Fitting an antibody to a STAS domain

The surface this antibody covers is made of helices and adjoining loops, with aromatic and aliphatic side chains lying beside lysines. It belongs to a STAS domain-containing protein from a Calditrichota bacterium. All structures here are modeled, so every effect on binding is a prediction, not a measurement.

Target sequence: MEYRSEVKDGILHIHISGNIIFEETADFSRYLDSLLTEEFSAAVLNFSGVTGITSSAIGAVIDFHQKLTAKGRTMRIEGMSEKAYSVFKYFKLDQLFPIER

Starting antibody Fv: VH: QVQLQESGPGLVKPSETLSLTCAVSGYSFSPEEYGGWIRQPPGKGLEWIGSIYTPIVTLYNPSLKSRVTISVDTSKNQFSLKLSSVTAADTAVYYCAGGDIENEQEHNWGQGTLVTVSS VL: QSVLTQPPSVSAAPGQKVTISCSGSSSNIGIYDVSWYQQLPGTAPKRLIYDNDKRASGIPDRFSGSKSGTSATLGITGLQTGDEADYYCGTLDIRAVWVFGGGTKLEIK

Predicted complex (target, then binder):
Amino acid sequence: MEYRSEVKDGILHIHISGNIIFEETADFSRYLDSLLTEEFSAAVLNFSGVTGITSSAIGAVIDFHQKLTAKGRTMRIEGMSEKAYSVFKYFKLDQLFPIER
Amino acid sequence: QVQLQESGPGLVKPSETLSLTCAVSGYSFSPEEYGGWIRQPPGKGLEWIGSIYTPIVTLYNPSLKSRVTISVDTSKNQFSLKLSSVTAADTAVYYCAGGDIENEQEHNWGQGTLVTVSS
Amino acid sequence: QSVLTQPPSVSAAPGQKVTISCSGSSSNIGIYDVSWYQQLPGTAPKRLIYDNDKRASGIPDRFSGSKSGTSATLGITGLQTGDEADYYCGTLDIRAVWVFGGGTKLEIK
């Protein structure tokens, strides 16, 4: 699992690739948390490189969204595959934050 | 008609890995189908073990932590459960379940298979 | 303890009506749709209701479901002796898990 980020025009862009397995979720959560000190008003998580998602990874994304909201920031997901989007929609995660394919 | 059938050993020794397979018949696995596992200890209620939504999304009961692995083999129209480090508390009837997440009325359960954990 | 709460048992005479409650929270029933399952003795659970109030294929209209707030209800009218079974509610939880009620035994006297 690989991730990188940049801030451009007040927007934090997070690019995620690979399979987010249970053993790597703690590192993923710590990475997301480390970005909270950056200067931005909105975050965009790019999922175009994601090949696998677990319950723990979904939890980490939800926790990140809550922390962003507590500081008046917004979050959205982009680049999600049709298959993953159908699952996220089934769990109504698209009602918590915008998800774009 | 989608039908699901569990298979695997009915007896597993403590500390070993419980391994079950669910064969799906009457329909080819499609990319939008899910497979899941539920168990029921004798005389007790239903407990969800985990689900796989195509190979990309895998959900596990946090009470089972990393002991659970669910995988799919689309070429055989099957999905599987591995539960490691079993104890007597893992004795239960194990059900597989599945369907198309876009057509909820077609979700179905297998007949169940008893797995006993005993030395 | 089950995450969703159901009465342990209910009873009624043939031809009568019964309701079975399922209490959850804002993290499960308050967000997600509820399903109901019938488990006849010695058999696998069979889904009766999905999406709170829609009957699964082949389920007669004397079975009904509803949801209000953080609670769901299964209704069964015209009770028959063949309805004697265990009934479970189930739904998703925001923690990305499936949760079930503890089950309700329906006895027909």
């Amino acid at each position: 699992m690989e991730y990188r980020s940049e801030v451009k025009d007040g927007i934090l862009h997070i690019h995620i690739s690979g399979n987010i397995i249970f053993e790597e979720t703690a590192d993923f959560s710590r990475y997301l948390d480390s970005l909270l000190t950056e200067e931005f008003s909105a975050a965009v998580l790019n999922f175009s490189g994601v090949t696998g998602i677990t319950s723990s990874a979904i939890g980490a994304v939800i926790d990140f969204h809550q922390k962003l909201t507590a500081k008046g920031r917004t979050m959205r997901i982009e680049g999600m595959s049709e298959k993953a989007y159908s699952v996220f929609k089934y769990f109504k995660l698209d009602q918590l934050f915008p998800i774009e394919r | 008609q989608v039908q699901l059938q569990e298979s695997g050993p009915g007896l597993v020794k403590p500390s070993e890995t419980l391994s079950l397979t669910c064969a799906v018949s009457g329909y080819s696995f499609s990319p939008e189908e899910y497979g899941g596992w539920i168990r029921q200890p004798p005389g007790k209620g239903l407990e969800w073990i985990g689900s796989i939504y195509t190979p990309i999304v895998t959900l596990y009961n946090p009470s089972l932590k990393s002991r659970v692995t669910i995988s799919v083999d689309t070429s055989k129209n099957q999905f599987s459960l591995k539960l490691s480090s079993v104890t007597a508390a893992d004795t239960a009837v194990y059900y597989c379940a599945g369907g198309d997440i876009e057509n909820e009325q077609e979700h179905n359960w297998g007949q169940g298979t008893l797995v006993t954990v005993s030395s | 303890q089950s995450v969703l709460t159901q009465p342990p048992s209910v009873s009624a005479a043939p031809g009568q009506k019964v309701t079975i409650s399922c209490s959850g929270s804002s993290s499960n029933i308050g967000i997600y749709d509820v399903s109901w399952y019938q488990q006849l003795p010695g058999t696998a659970p069979k889904r009766l209701i999905y999406d709170n109030d829609k009957r699964a294929s082949g389920i007669p209209d004397r079975f009904s479901g509803s949801k209000s707030g953080t609670s769901a209800t299964l209704g069964i009218t015209g009770l028959q002796t063949g309805d004697e079974a265990d009934y479970y509610c189930g739904t998703l939880d925001i923690r990305a898990v499936w949760v079930f009620g503890g089950g309700t035994k329906l006895e027909i006297k």

H: and L: mark the antibody's heavy and light chains, and residues without a prefix are the target's. Numbering runs sequentially along each chain, not by an antibody scheme. Each candidate is compared with the parent, the best design so far, which stays in place unless beaten.

Would H:P31V/H:V57T be preferred over the parent for engaging the target? Prediction: no, the parent binds far better. In the parent, H:Pro31 of CDR-H1 rests against Lys83, and H:Val57 of CDR-H2 against Val87. Threonine keeps valine's shape but brings a hydroxyl to a nonpolar contact, which may be costly. The candidate has no reliable modeled position on the target, so its contacts cannot test that idea.

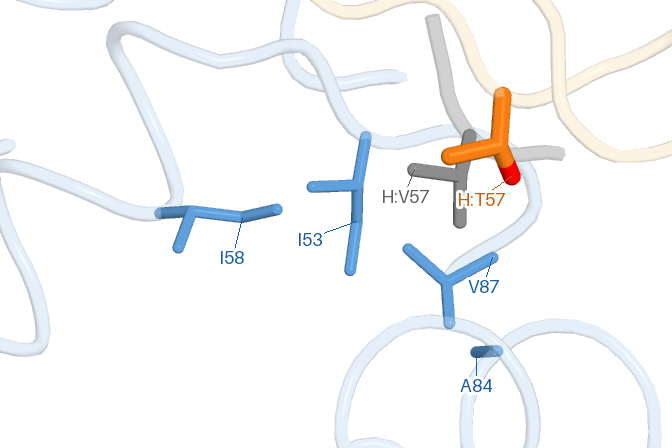
H:V57T near Ile53, Ile58, Ala84 and Val87, with the old side chain gray, the new one orange and the target's residues blue. Throughout, dashed lines are the polar contacts of just the one model drawn; the text goes by what most predictions agree on, which may be fewer bonds.

Could H:E32T/H:Y53S/H:T58G cost the binder some of its grip? Prediction: yes, the grip loosens greatly. H:Tyr53 in CDR-H2 lies against Val87, Tyr90 and Phe91, whereas serine only grazes Val87. Glycine preserves H:Thr58's backbone hydrogen bonds to Ile53 and Ser55, and H:32 is marginal before and after. The missing ring is therefore the likeliest cause.

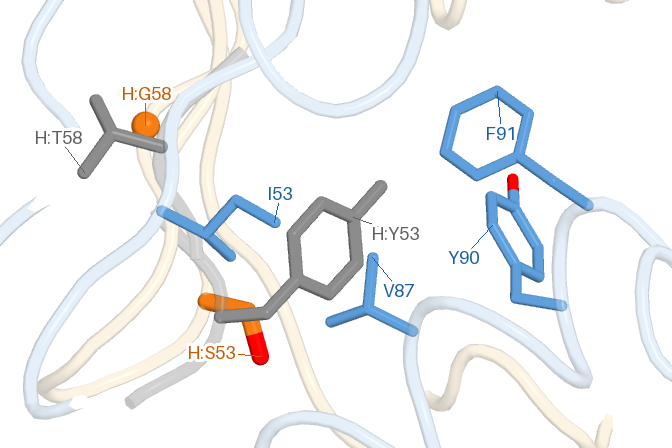
H:T58G and H:Y53S with Ile53, Val87, Tyr90 and Phe91.

Does H:Y53V/H:V57I/H:Y60W damage binding? Prediction: it does, severely. The changes shrink H:Tyr53, enlarge H:Val57 beside Val87, and add bulk at H:Tyr60, whose backbone bonds to Ser55. All are in CDR-H2, suggesting a loop sensitive to shape, but no trustworthy complex emerges to separate their effects.

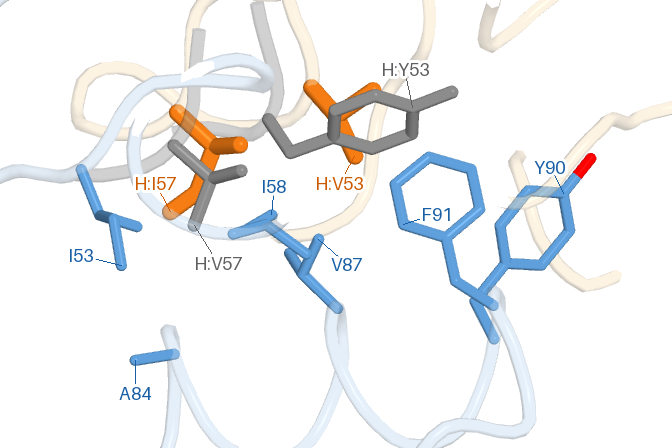
H:V57I and H:Y53V with Ile53, Ile58, Ala84, Val87, Tyr90 and Phe91.

Does H:Y53P/H:L59R show enhanced affinity over the parent? Prediction: no, it is greatly diminished. Proline removes the aromatic ring and constrains the backbone, while arginine puts a charge where H:Leu59 meets Ser55 and Phe91. Either could upset nonpolar packing, though the docking is too uncertain to show how.

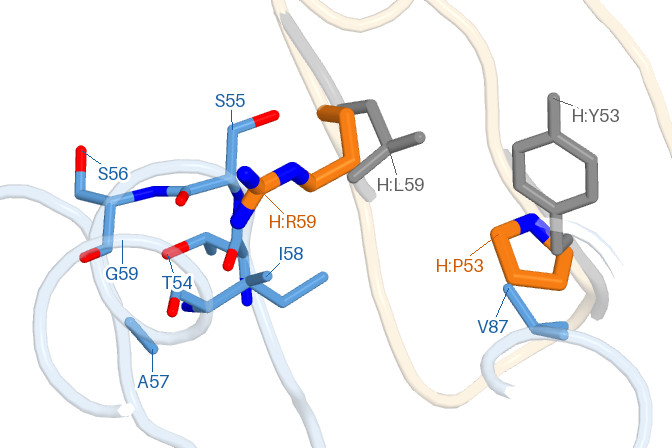
H:Y53P/H:L59R laid onto the parent's pose, near Ser55, Ile58 and Val87.

Should we expect H:E32N/H:Y53G to leave binding intact, or change it? Prediction: change it, much for the worse. Again there is no dependable bound arrangement. Since H:Glu32 only brushes Lys83 and Ser86 in the parent, suspicion falls on stripping away the side chain of H:Tyr53.

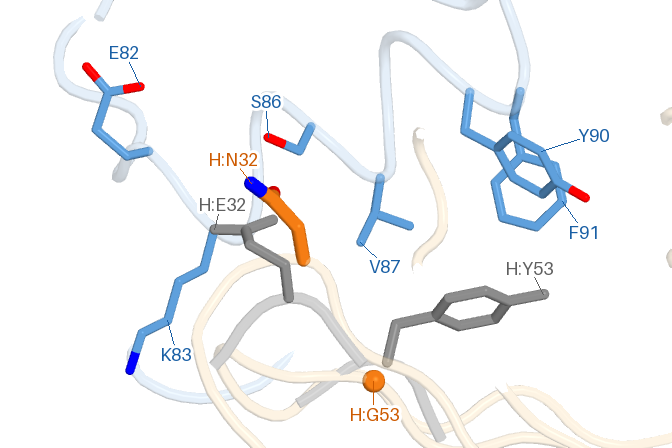
H:Y53G/H:E32N overlaid on the parent's pose, near Lys83, Ser86, Val87, Tyr90 and Phe91.

Would H:E104P/L:I31F/L:A96V be preferred over the parent? Prediction: yes, it binds better. In CDR-L1, L:Phe31 retains isoleucine's backbone hydrogen bond to Lys92 and adds packing against Lys92 and Leu96. In CDR-L3, L:Ala96 only skims Ser55 and Ile58, while valine reaches Phe91. The added nonpolar contact seems to outweigh losing H:Glu104's hydrogen bond and packing with Tyr90, though no change is tested alone. This candidate becomes the parent.

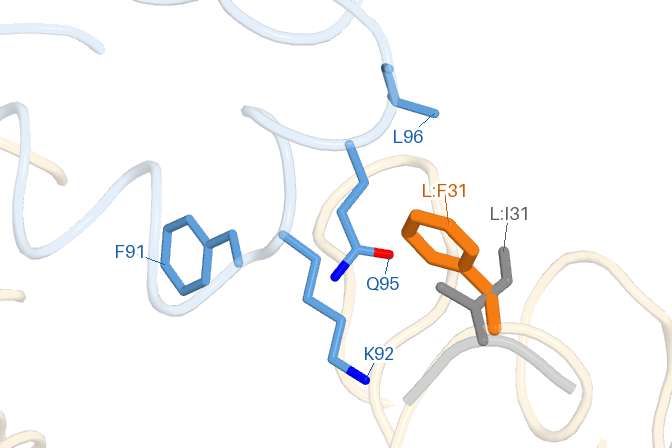
L:I31F with Phe91, Lys92, Gln95 and Leu96.

Could H:P31D/H:G35W/H:I56V cost some grip? Prediction: yes, the grip loosens. H:31 still grazes Lys83, and valine keeps H:Ile56's backbone bond to Ile53 and its packing on Lys83 and Ala84. H:35 makes no lasting target contact as either residue. Yet H:Tyr53 loses Phe91 and H:Ile101 loses Val87, perhaps because the bulky tryptophan displaces neighboring loops.

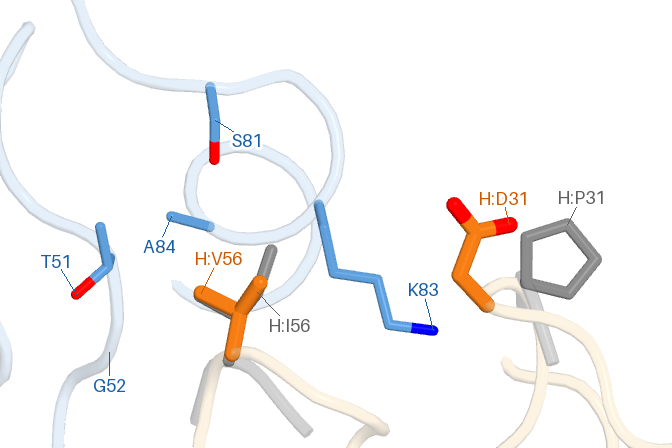
H:I56V and H:P31D with Thr51, Gly52, Ser81, Lys83 and Ala84.

Does H:I56D/H:I101L harm binding? Prediction: it does, badly. Aspartate at H:56 gives up the backbone bond to Ile53 and the packing on Ala84, and hardly meets Lys83 despite their opposite charges. In CDR-H3, H:Ile101 covers Ser86, Val87 and Tyr90, but leucine holds only Tyr90. Both sites may favor a nonpolar side chain branched near the backbone.

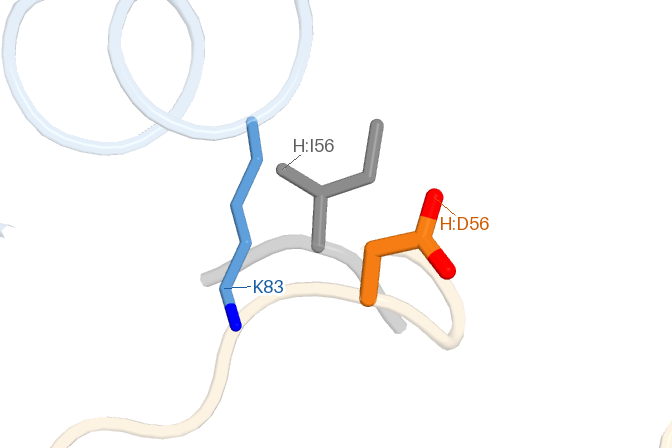
H:I56D beside Lys83, with the parent laid onto the candidate's pose.

Does H:I56V/H:N103V/L:V97M show enhanced affinity? Prediction: no, it is diminished. Valine again preserves the H:56 contacts, H:103 stays off the target, and methionine at the previously unengaged L:97 just brushes Ser55. L:Ile94 slips off Leu96, but the contacts offer no clear explanation.

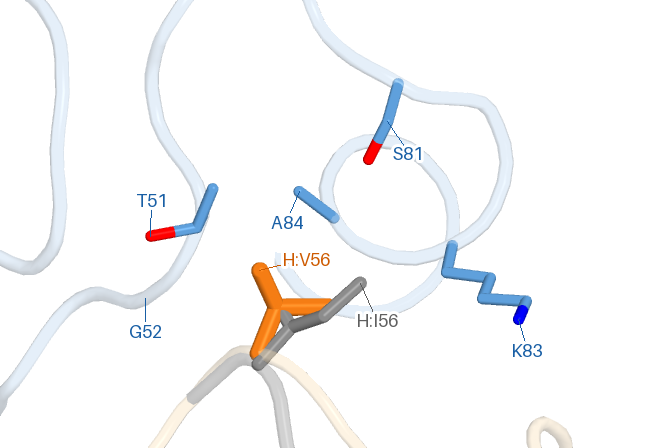
H:I56V with Thr51, Gly52, Ser81, Lys83 and Ala84.

Should we expect L:F31P/L:R95L to leave binding intact, or change it? Prediction: change it, for the worse. Proline retains the backbone bond to Lys92 but loses the ring's packing on Lys92 and Leu96. Leucine forfeits L:Arg95's salt bridge with Asp63 and its hydrogen bond to the Gly59 backbone. Either loss could contribute.

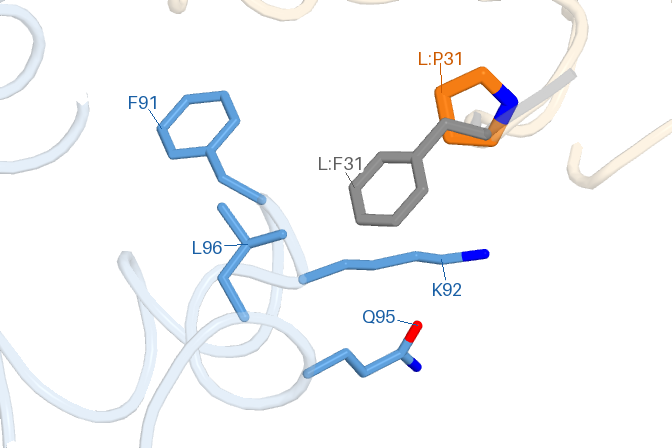
L:F31P with Phe91, Lys92, Gln95 and Leu96.

Would L:Y32Q/L:R95S be preferred over the parent? Prediction: no, they bind about equally. Glutamine keeps L:Tyr32's hydrogen bond to the Phe91 backbone and its contact with Lys92, though not its packing on Phe91. Serine drops the arginine's bonds and only grazes Ile62, while L:Val96 gains Leu93. The Asp63 salt bridge thus looks dispensable, which points toward L:Phe31 as the costlier loss in the previous candidate.

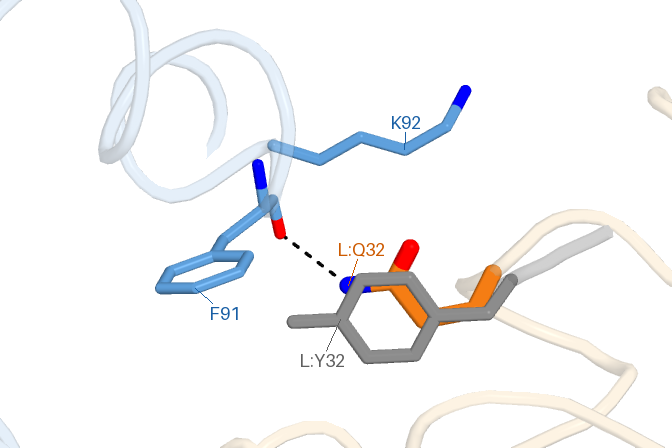
L:Y32Q with Phe91 and Lys92.

Could H:P55D/H:L59A cost some grip? Prediction: no, the grip tightens. H:Pro55 scarcely reaches Thr51, whereas aspartate forms a salt bridge with Lys83. Alanine surrenders H:Leu59's packing on Ser55 and Phe91, but L:Val96 now settles against Ser55, Ile58 and Leu93, possibly using the freed space. The two changes share the credit, and this candidate becomes the parent.

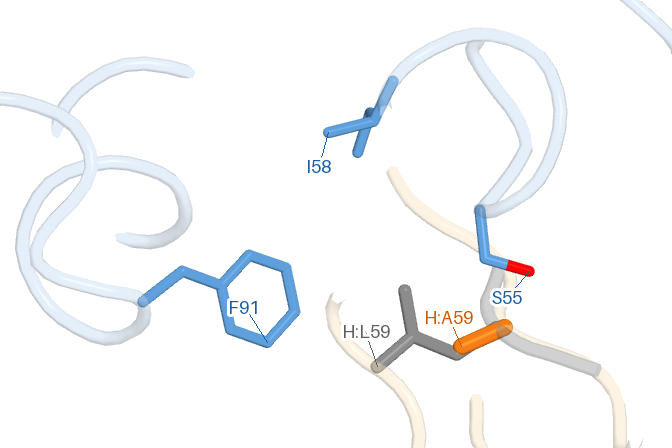
H:L59A with Ser55, Ile58 and Phe91.

Does H:Y53N/H:I101V damage binding? Prediction: it does, and heavily. Asparagine touches Val87 but misses the tyrosine's aromatic partners, Tyr90 and Phe91. Valine at H:101 keeps Tyr90 and loses Ser86 and Val87, as leucine did. L:Val96 also sheds much of its packing, so the disturbance appears to spread to the light chain.

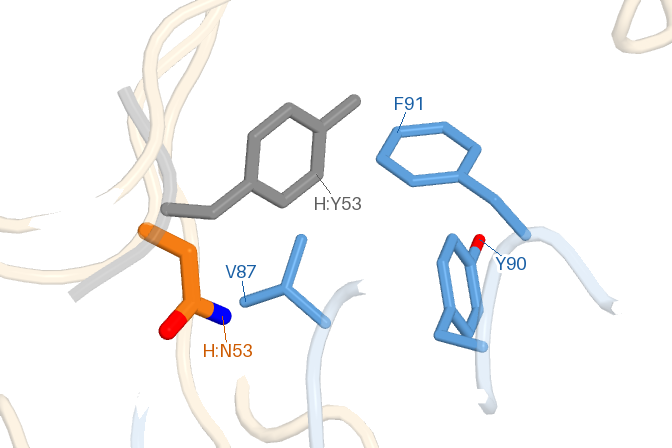
H:Y53N with Val87, Tyr90 and Phe91.

Does H:P31D/H:I56V/H:N103V show enhanced affinity? Prediction: no, it is comparable. H:31 leaves Lys83 and L:Val96 leaves Leu93, but H:Val56 maintains isoleucine's contacts and H:103 remains unengaged. This tolerance hints that H:G35W and L:V97M drove the earlier setbacks involving these changes, although the parent was different then.

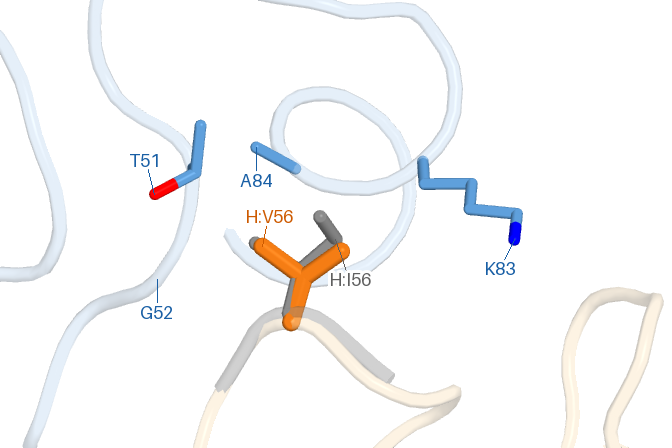
H:I56V with Thr51, Gly52, Lys83 and Ala84.

Should we expect H:Y53L/H:D55Y/L:F31V to leave binding intact, or change it? Prediction: change it, greatly for the worse. Leucine at H:53 reaches Val87 and Tyr90 but not Phe91. Tyrosine at H:55 abandons the Lys83 salt bridge, and valine at L:31 keeps the backbone bond to Lys92 without the packing on Lys92 and Leu96. New contacts elsewhere, including L:Arg95 with Gln66, apparently cannot compensate.

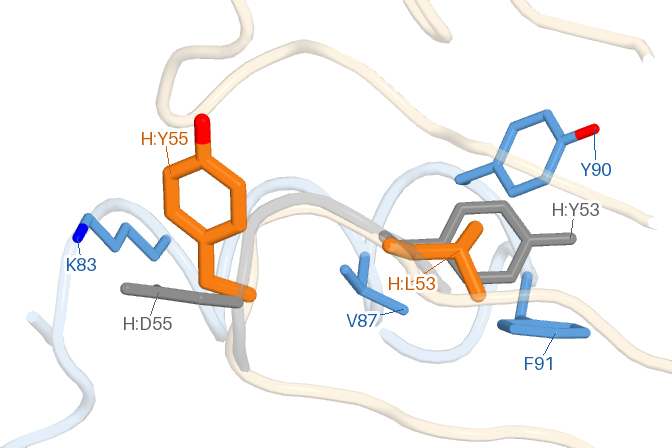
H:Y53L and H:D55Y with Lys83, Val87, Tyr90 and Phe91.

The best design overall carries H:P55D/H:L59A/H:E104P/L:I31F/L:A96V. It is predicted to bind far better than the starting antibody, through a confidently modeled interface.

Final sequences: VH: QVQLQESGPGLVKPSETLSLTCAVSGYSFSPEEYGGWIRQPPGKGLEWIGSIYTDIVTAYNPSLKSRVTISVDTSKNQFSLKLSSVTAADTAVYYCAGGDIENPQEHNWGQGTLVTVSS VL: QSVLTQPPSVSAAPGQKVTISCSGSSSNIGFYDVSWYQQLPGTAPKRLIYDNDKRASGIPDRFSGSKSGTSATLGITGLQTGDEADYYCGTLDIRVVWVFGGGTKLEIK

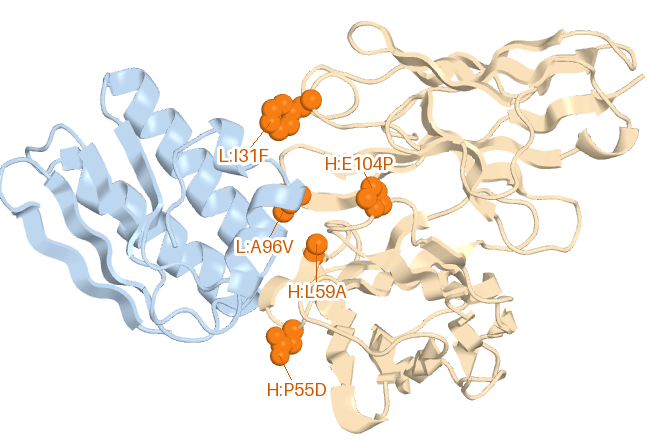
The final complex, with the target pale blue, the binder pale orange and side chains that differ from the start as orange spheres.

What does this target want from a binder? The predictions favor close nonpolar cover of Val87, Tyr90 and Phe91, supplied by tyrosine at H:53, valine at H:57 and isoleucine at H:101. Every candidate replacing one of these fares far worse, though always alongside other changes. CDR-H2 also makes backbone hydrogen bonds to Ile53 and Ser55, with isoleucine or valine at H:56 against Lys83 and Ala84.

Around that core, the models favor an aromatic ring at L:31 for Lys92 and Leu96, and valine at L:96 with a small residue at H:59. Aspartates at H:55 and L:33 pair with Lys83 and Lys92, while the bonds made by H:Glu104 and L:Arg95 appear expendable. The predictions argue against shrinking H:53, reshaping H:101, placing a charge at H:56 and, more tentatively, adding bulk at H:35 or L:97.